The target was a site-specific integrase from an unclassified Bradyrhizobium, or possibly one domain of it, and the binder was a nanobody of 118 residues.

The target's sequence: MLPPLIPHERIFKEFDAYLRSERGLAPKSIVRHLPVIRRFLHEVCSGSVAALCKINQEDVIRYIERHAQDWSPGTGKATCWSLRAFLRYLHHRGLNSRPLADCVP

The starting nanobody: QVQLQESGGGLVQAGGSLRLSCAASGSTSIIDVMGWYRQAPGKEREFVAAIFRSGVAFYADSVKGRFTISRDNAKNTVYLQMNSLKPEDTAVYYCAVLGNRDPDPDYWGQGTQVTVSS

Numbering runs sequentially along each chain, without any antibody scheme. Every structure and every change in binding here was computed, and none was confirmed by measurement.

The site combined helices and loops. Its greasy part included the target's I6, I11, A50, C53 and L95, with charged residues such as R10, K54 and D59 around it. The nanobody met it with all three CDR loops and some framework. Each trial altered the best design so far, which I'll call the template.

Trial 1 was F52Y+R101L. In CDR2, F52 rested against the target's C53 and L95. In CDR3, R101 formed a salt bridge with the target's D59 and hydrogen bonds with S46 and K54. The predicted verdict was greatly reduced binding, with no reliable pose. A hydroxyl in a greasy patch could have been costly, as could the lost charge pair.

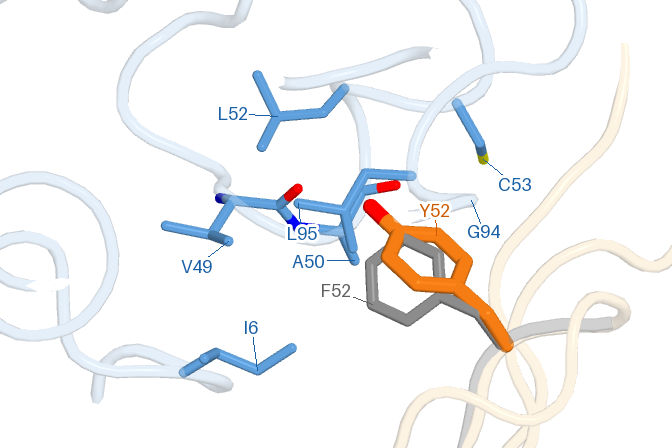
F52Y near the target's C53 and L95, with the old side chain gray, the new one orange and target residues blue. Throughout, dashed lines are the polar contacts of just the one model drawn; some don't hold up in repeat predictions, and the text doesn't count them.

Trial 2, G99E+R101K, changed that same arginine and a CDR3 glycine that grazed the target's A50, A51 and K54. Relative to the template, this was computed to be a poorer binder, and its position was uncertain. Lysine kept the charge, so perhaps arginine's shape mattered, or glutamate fitted badly.

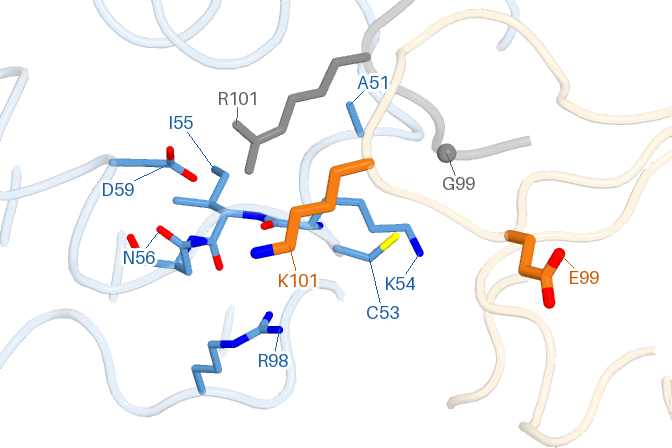
G99E+R101K with the target's A51, K54 and D59.

Trial 3 was S54D+N100L. The binder's S54 lay against the target's G94 and hydrogen-bonded to its backbone, while N100 brushed S48 and A51. The modelled consequence was a large loss, with no dependable complex. One possibility is that aspartate, unable to donate a hydrogen bond, made a poor neighbour for a backbone carbonyl.

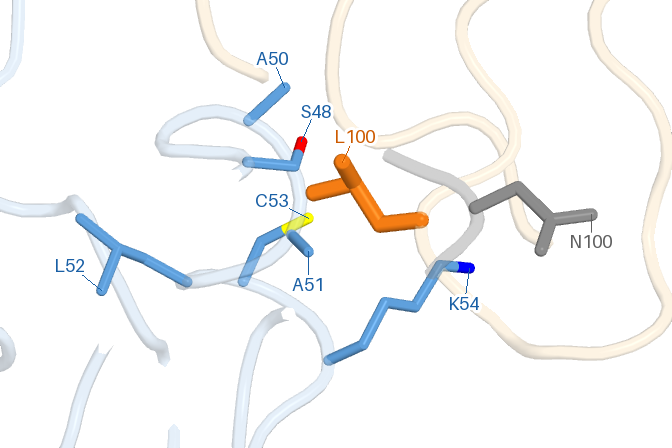
N100L with the target's S48, A50 and A51.

Trial 4, F52Q+G99I+R101A, replaced the ring on the target's C53 and L95, the glycine near A50, and the arginine paired with D59. It was expected to lower affinity sharply, and no convincing pose emerged. Greasy contact, a charge pair and loop flexibility were all at stake, so the blame could not be divided.

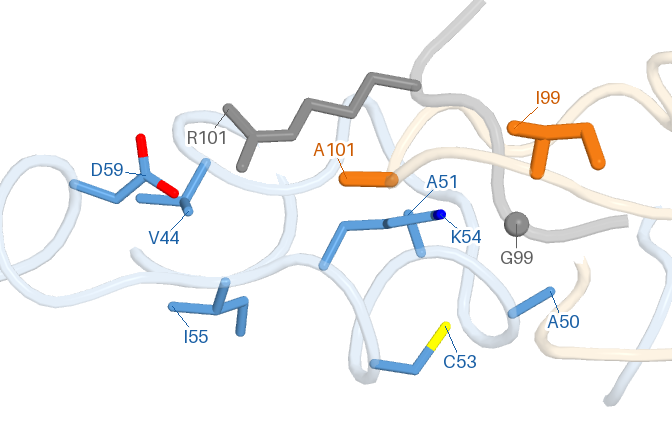
G99I+R101A with the target's A50, K54 and D59.

Trial 5 was F58Y+D102K. In CDR2, F58 sat against the target's I6, R10, I11 and L95, while D102 in CDR3 had no lasting contact. Once these substitutions were made, the predicted interaction was strengthened, and this became the template. Y58 hydrogen-bonded to the target's E14 and touched V49 in place of I11, while the binder's A50 left I6. Tyrosine plausibly suited a spot where a greasy surface met an acid. K102 made no steady contact, but its share of the gain was not isolated.

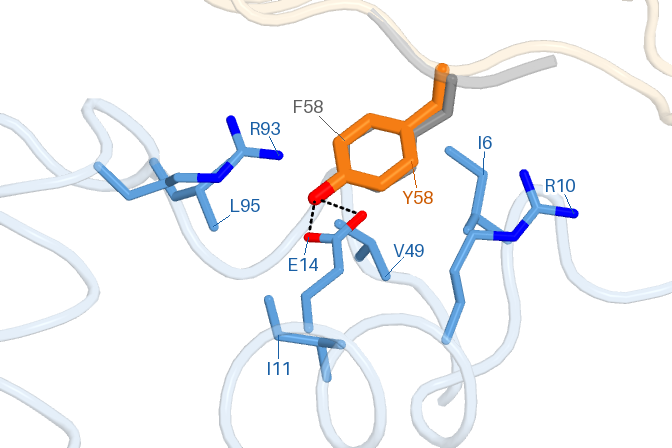
F58Y with the target's I6, R10, E14 and V49.

Trial 6 was A50S+Y58G+Y59D, all in CDR2. The binder's A50 skimmed the target's L5, Y58 made the contacts I just described, and Y59's backbone hydrogen-bonded to R10. The computed verdict was much weaker binding, without a trustworthy pose. Stripping away the whole side chain at 58 seemed the likeliest cause.

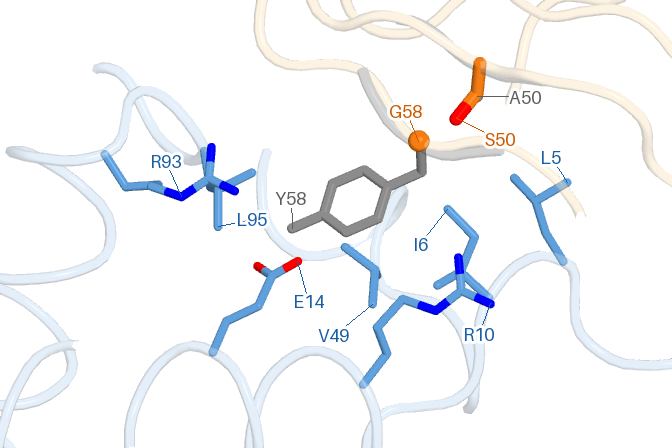
A50S+Y58G with the target's L5, I6, R10 and E14.

Trial 7 was G99S+N100D. G99 lay lightly against the target's A50, A51, C53 and K54, and N100 just reached A51. This was predicted to be a far poorer binder than the template, with no settled placement. Such faint contacts did not explain so large a change.

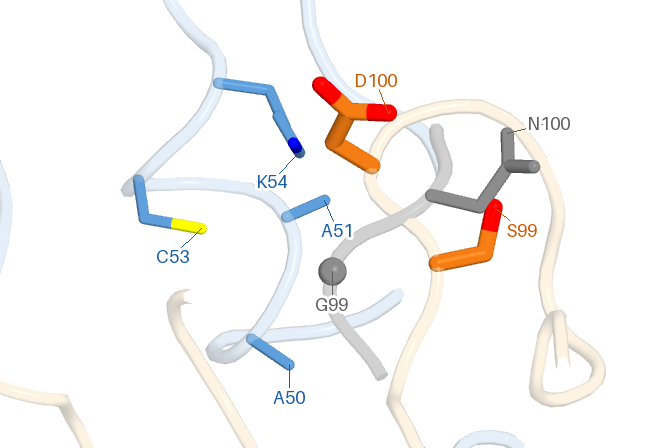
G99S+N100D with the target's A50, A51, C53 and K54.

Trial 8, V56T+G99N, changed that glycine along with a CDR2 valine nestled against the target's R93 and L95. The consequence for complex formation was a heavy predicted loss, and the pose was unreliable. Threonine may have weakened the greasy contact, or asparagine may have disturbed CDR3.

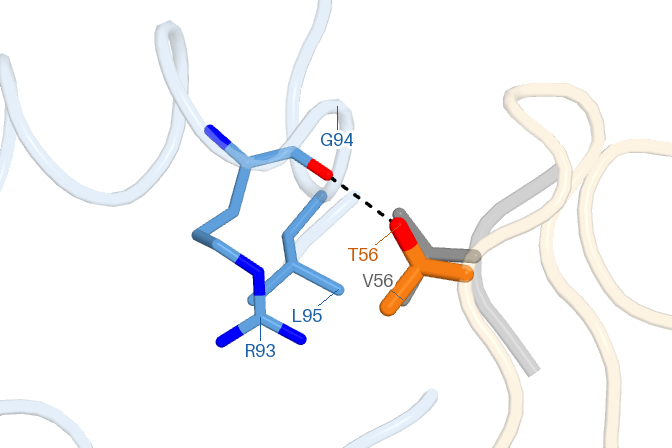
V56T with the target's R93, G94 and L95.

Trial 9 was I30D+G99D+P105L. I30 in CDR1 grazed the target's K54, G99 lay near A50 and K54, and P105 in CDR3 brushed L2. Affinity was expected to fall steeply, and no credible complex was found. The contacts offered little explanation, though replacing both a glycine and a proline could have reshaped the loop.

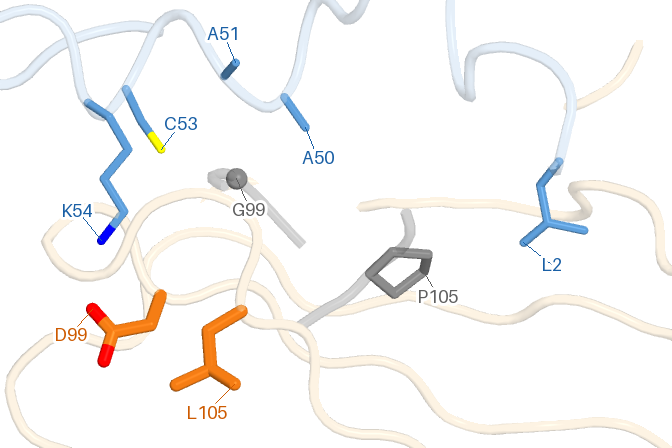
G99D+P105L with the target's L2, A50 and K54.

Trial 10 was V56H+Y58L, replacing the valine on the target's R93 and L95 and the tyrosine bonded to E14. With these in place, the modelled interaction was about preserved, and the template stayed. The pose shifted: H56 hydrogen-bonded to the target's E14 and R93 backbone while touching L95, and L58 lay on R10 and I11. The binder's D61 gained a salt bridge to K13, while its V33 and F52 left C53. The new polar contacts apparently offset what was lost.

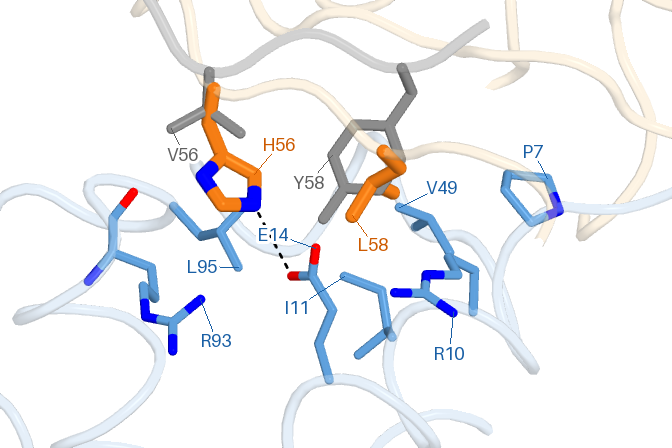
V56H+Y58L with the target's R10, I11, E14 and R93.

Trial 11 was D32A+V56I+Y58N. D32 in CDR1 touched the target's C53, V56 touched R93 and L95, and Y58 spanned I6, R10, E14 and V49. The predicted verdict was severely reduced binding, with no clear pose. Since leucine had been tolerated at 58, small, polar asparagine may have offered too little greasy surface.

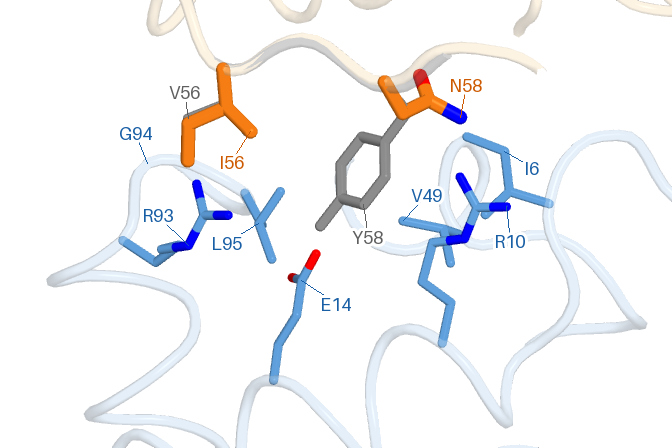
V56I+Y58N with the target's I6, E14, V49 and L95.

Trial 12 was T28D+N100L. T28 in CDR1 had no regular partner, and N100 only skimmed the target's A51. This was computed to be a roughly equivalent binder, and it was not kept. D28 stayed unengaged, while L100 settled against the target's A50, A51 and K54. The framework gained contacts with P4 and P7, but the binder's D32 and V33 left C53 and its S54 lost the bond to G94, which looked like an even trade. It also cast suspicion on S54D in trial 3, although the template had differed.

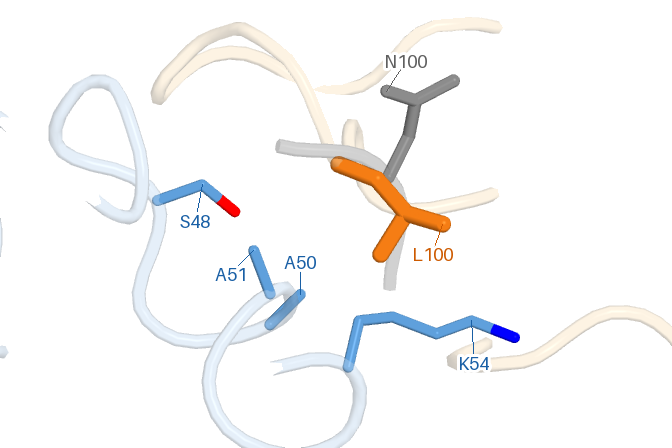
N100L with the target's A50, A51 and K54.

Trial 13 was A50T+F52Y. The binder's A50 grazed the target's L5, and F52 now sat among the target's V49, A50, C53 and L95. The modelled consequence was a large loss, without a believable pose. Tyrosine at 52 had again been part of a setback, suggesting that this patch disliked a hydroxyl, though threonine could have contributed.

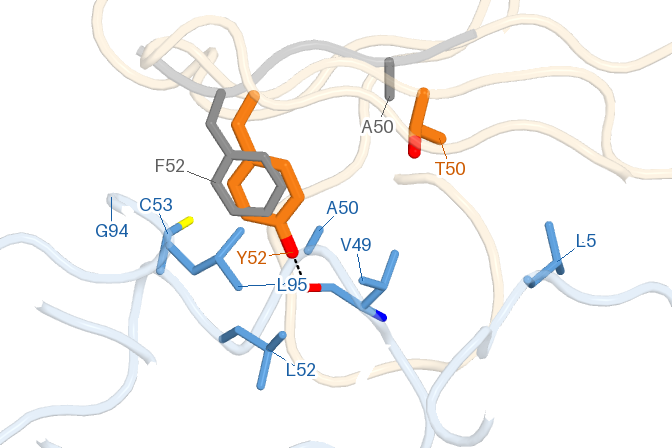
A50T+F52Y with the target's L5, V49, C53 and L95.

Trial 14 was D32A+G99S+N100D. D32 touched the target's C53, G99 brushed the stretch from A50 to K54, and N100 brushed A51. Together they were expected to raise affinity, and this became the template. In a shifted pose, A32 still touched C53, while the backbones of S99 and D100 hydrogen-bonded to the target's K54 and R98, respectively. K102 took over the salt bridge to D59 from R101.

Compare trial 7, which differed only in keeping D32. In this background, D32A turned a large predicted loss into a gain. Perhaps removing an acid beside C53 let CDR3 settle differently, or avoided repulsion with the new D100.

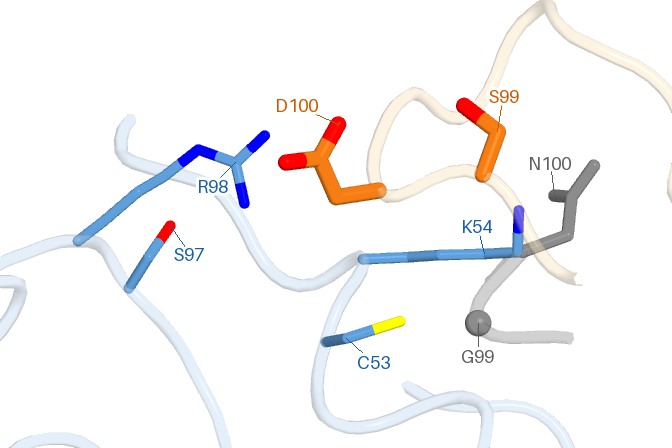
G99S+N100D with the target's C53, K54, S97 and R98.

Trial 15 was R101L+D106Q, both in CDR3. R101 now only grazed the target's K54, whereas D106 formed a salt bridge with it. Once these were made, the computed interaction was badly undermined, leaving no secure pose. Losing that charge pair was a plausible cause, though the arginine may have mattered more than its contacts implied.

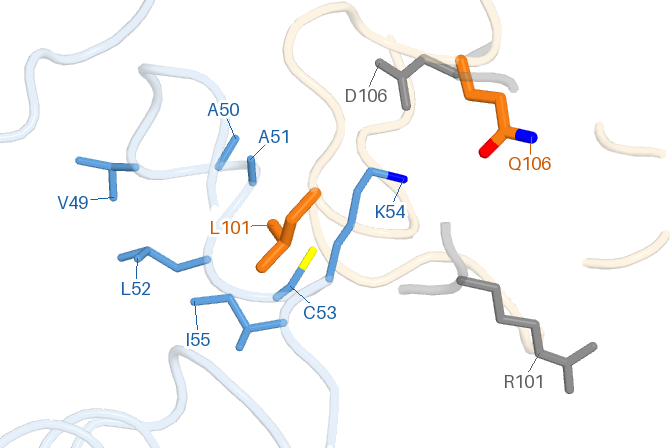
R101L+D106Q with the target's C53, K54 and I55.

Trial 16 was F52W+R101G. F52 lay on the target's V49, A50 and L95, and R101 lightly touched K54. The predicted verdict was far weaker binding, with the placement in doubt. Tryptophan may have been too bulky, or glycine may have loosened CDR3.

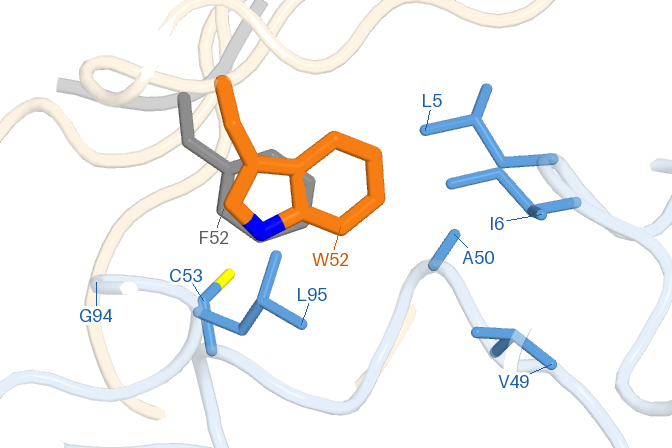
F52W with the target's V49, A50, C53 and L95.

Trial 17 was Y58L+Y59Q. Y58 covered the target's I6, R10 and V49 and bonded to E14, while Y59's backbone bonded to R10. Relative to the template, this was modelled as an about equal binder, and it was set aside. L58 lay on the target's I11 and V49, and Q59 had no stable contact. In the framework, Y37 moved from the target's L5 to hydrogen-bond with S48, and F47 moved from I6 to V49. Evidently the E14 bond was dispensable when a sizeable greasy side chain remained and its neighbours adjusted.

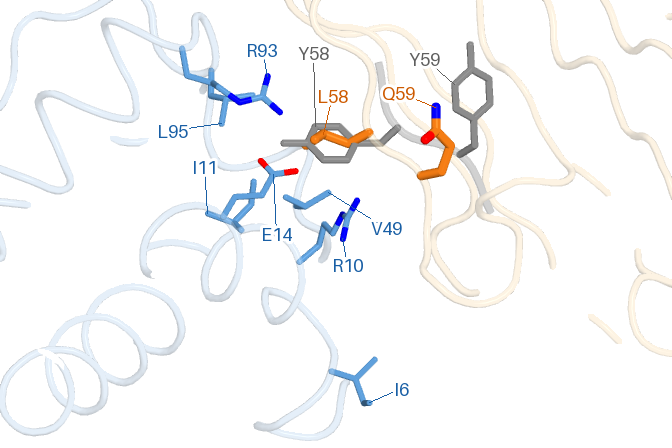
Y58L+Y59Q with the target's R10, I11, E14 and V49.

Trial 18 was L98V+P103D, both in CDR3. L98 pressed on the target's A50 and K54, and P103 had no persistent contact. The predicted consequence was a gain, and this became the template. V98 only skimmed the target's L2, A50, C53 and K54, and D103 found no steady partner. Elsewhere, V33 gained contact with the target's A50 and D106 with L2, while K102 came off K54. The benefit was probably indirect, through how the loop sat, and neither substitution could be credited alone.

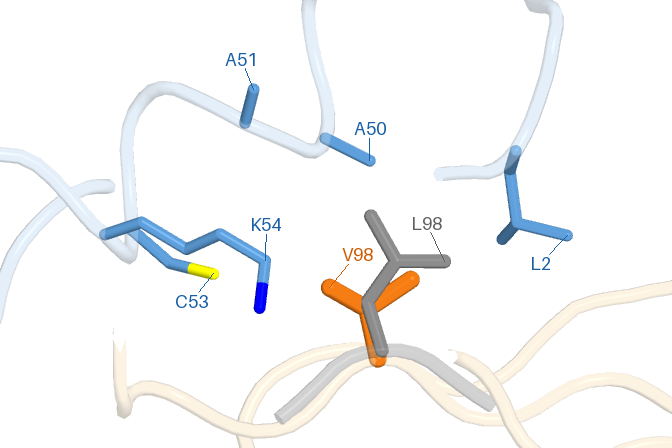
L98V with the target's L2, A50, C53 and K54.

Trial 19 was F52V+V98R+K102M. F52 rested on the target's V49 and L95, V98 lay near A50 and K54, and K102 paired with D59. This was expected to lower affinity greatly, and it gave no reliable complex. A lost ring, a lost salt bridge and a positive charge near the target's K54 could each have hurt.

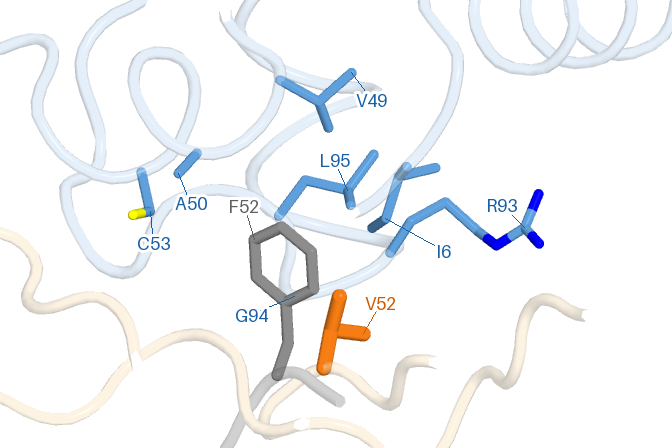
F52V with the target's V49, C53 and L95.

The best design was therefore the one from trial 18, carrying D32A+F58Y+L98V+G99S+N100D+D102K+P103D. It was predicted to bind far better than the start, with moderate confidence in its interface.

Its sequence: QVQLQESGGGLVQAGGSLRLSCAASGSTSIIAVMGWYRQAPGKEREFVAAIFRSGVAYYADSVKGRFTISRDNAKNTVYLQMNSLKPEDTAVYYCAVVSDRKDDPDYWGQGTQVTVSS

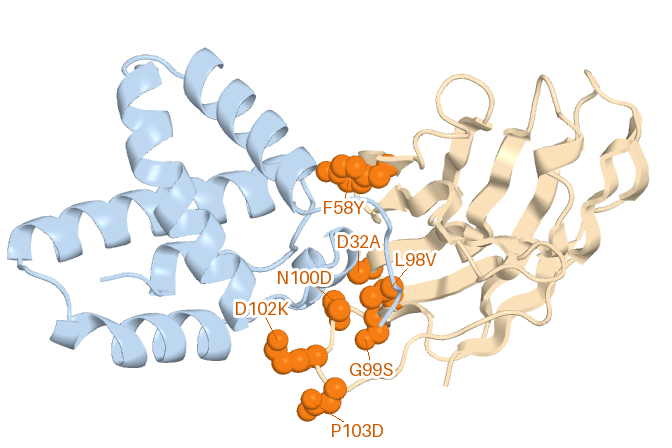
The whole final complex, with the target pale blue, the binder pale orange and the side chains that differ from the start as orange spheres.

So what did this target want? The predictions favored a greasy core, with the binder's F52 on the target's V49 and L95, V56 on R93 and L95, and small A32 and V33 on C53 and A50. Position 58 suited a sizeable hydrophobic side chain, with tyrosine also reaching E14 and leucine tolerated. Framework residues Y37, F47 and W108 covered the target's N-terminal stretch from L2 to I6.

Around that core, they favored polar contacts: the binder's S54 to the backbone of the target's G94, the CDR3 backbone at 99 to 101 to K54 and R98, a positive side chain paired with D59, and D106 to the backbone of M1 and L2.

They argued against replacing F52 or R101, putting glycine or asparagine at 58, or placing an acid at 54, although those substitutions always came with others. And they favored judging CDR1 and CDR3 together, because S99 and D100 helped form a better predicted binder only when the acid at 32 was gone.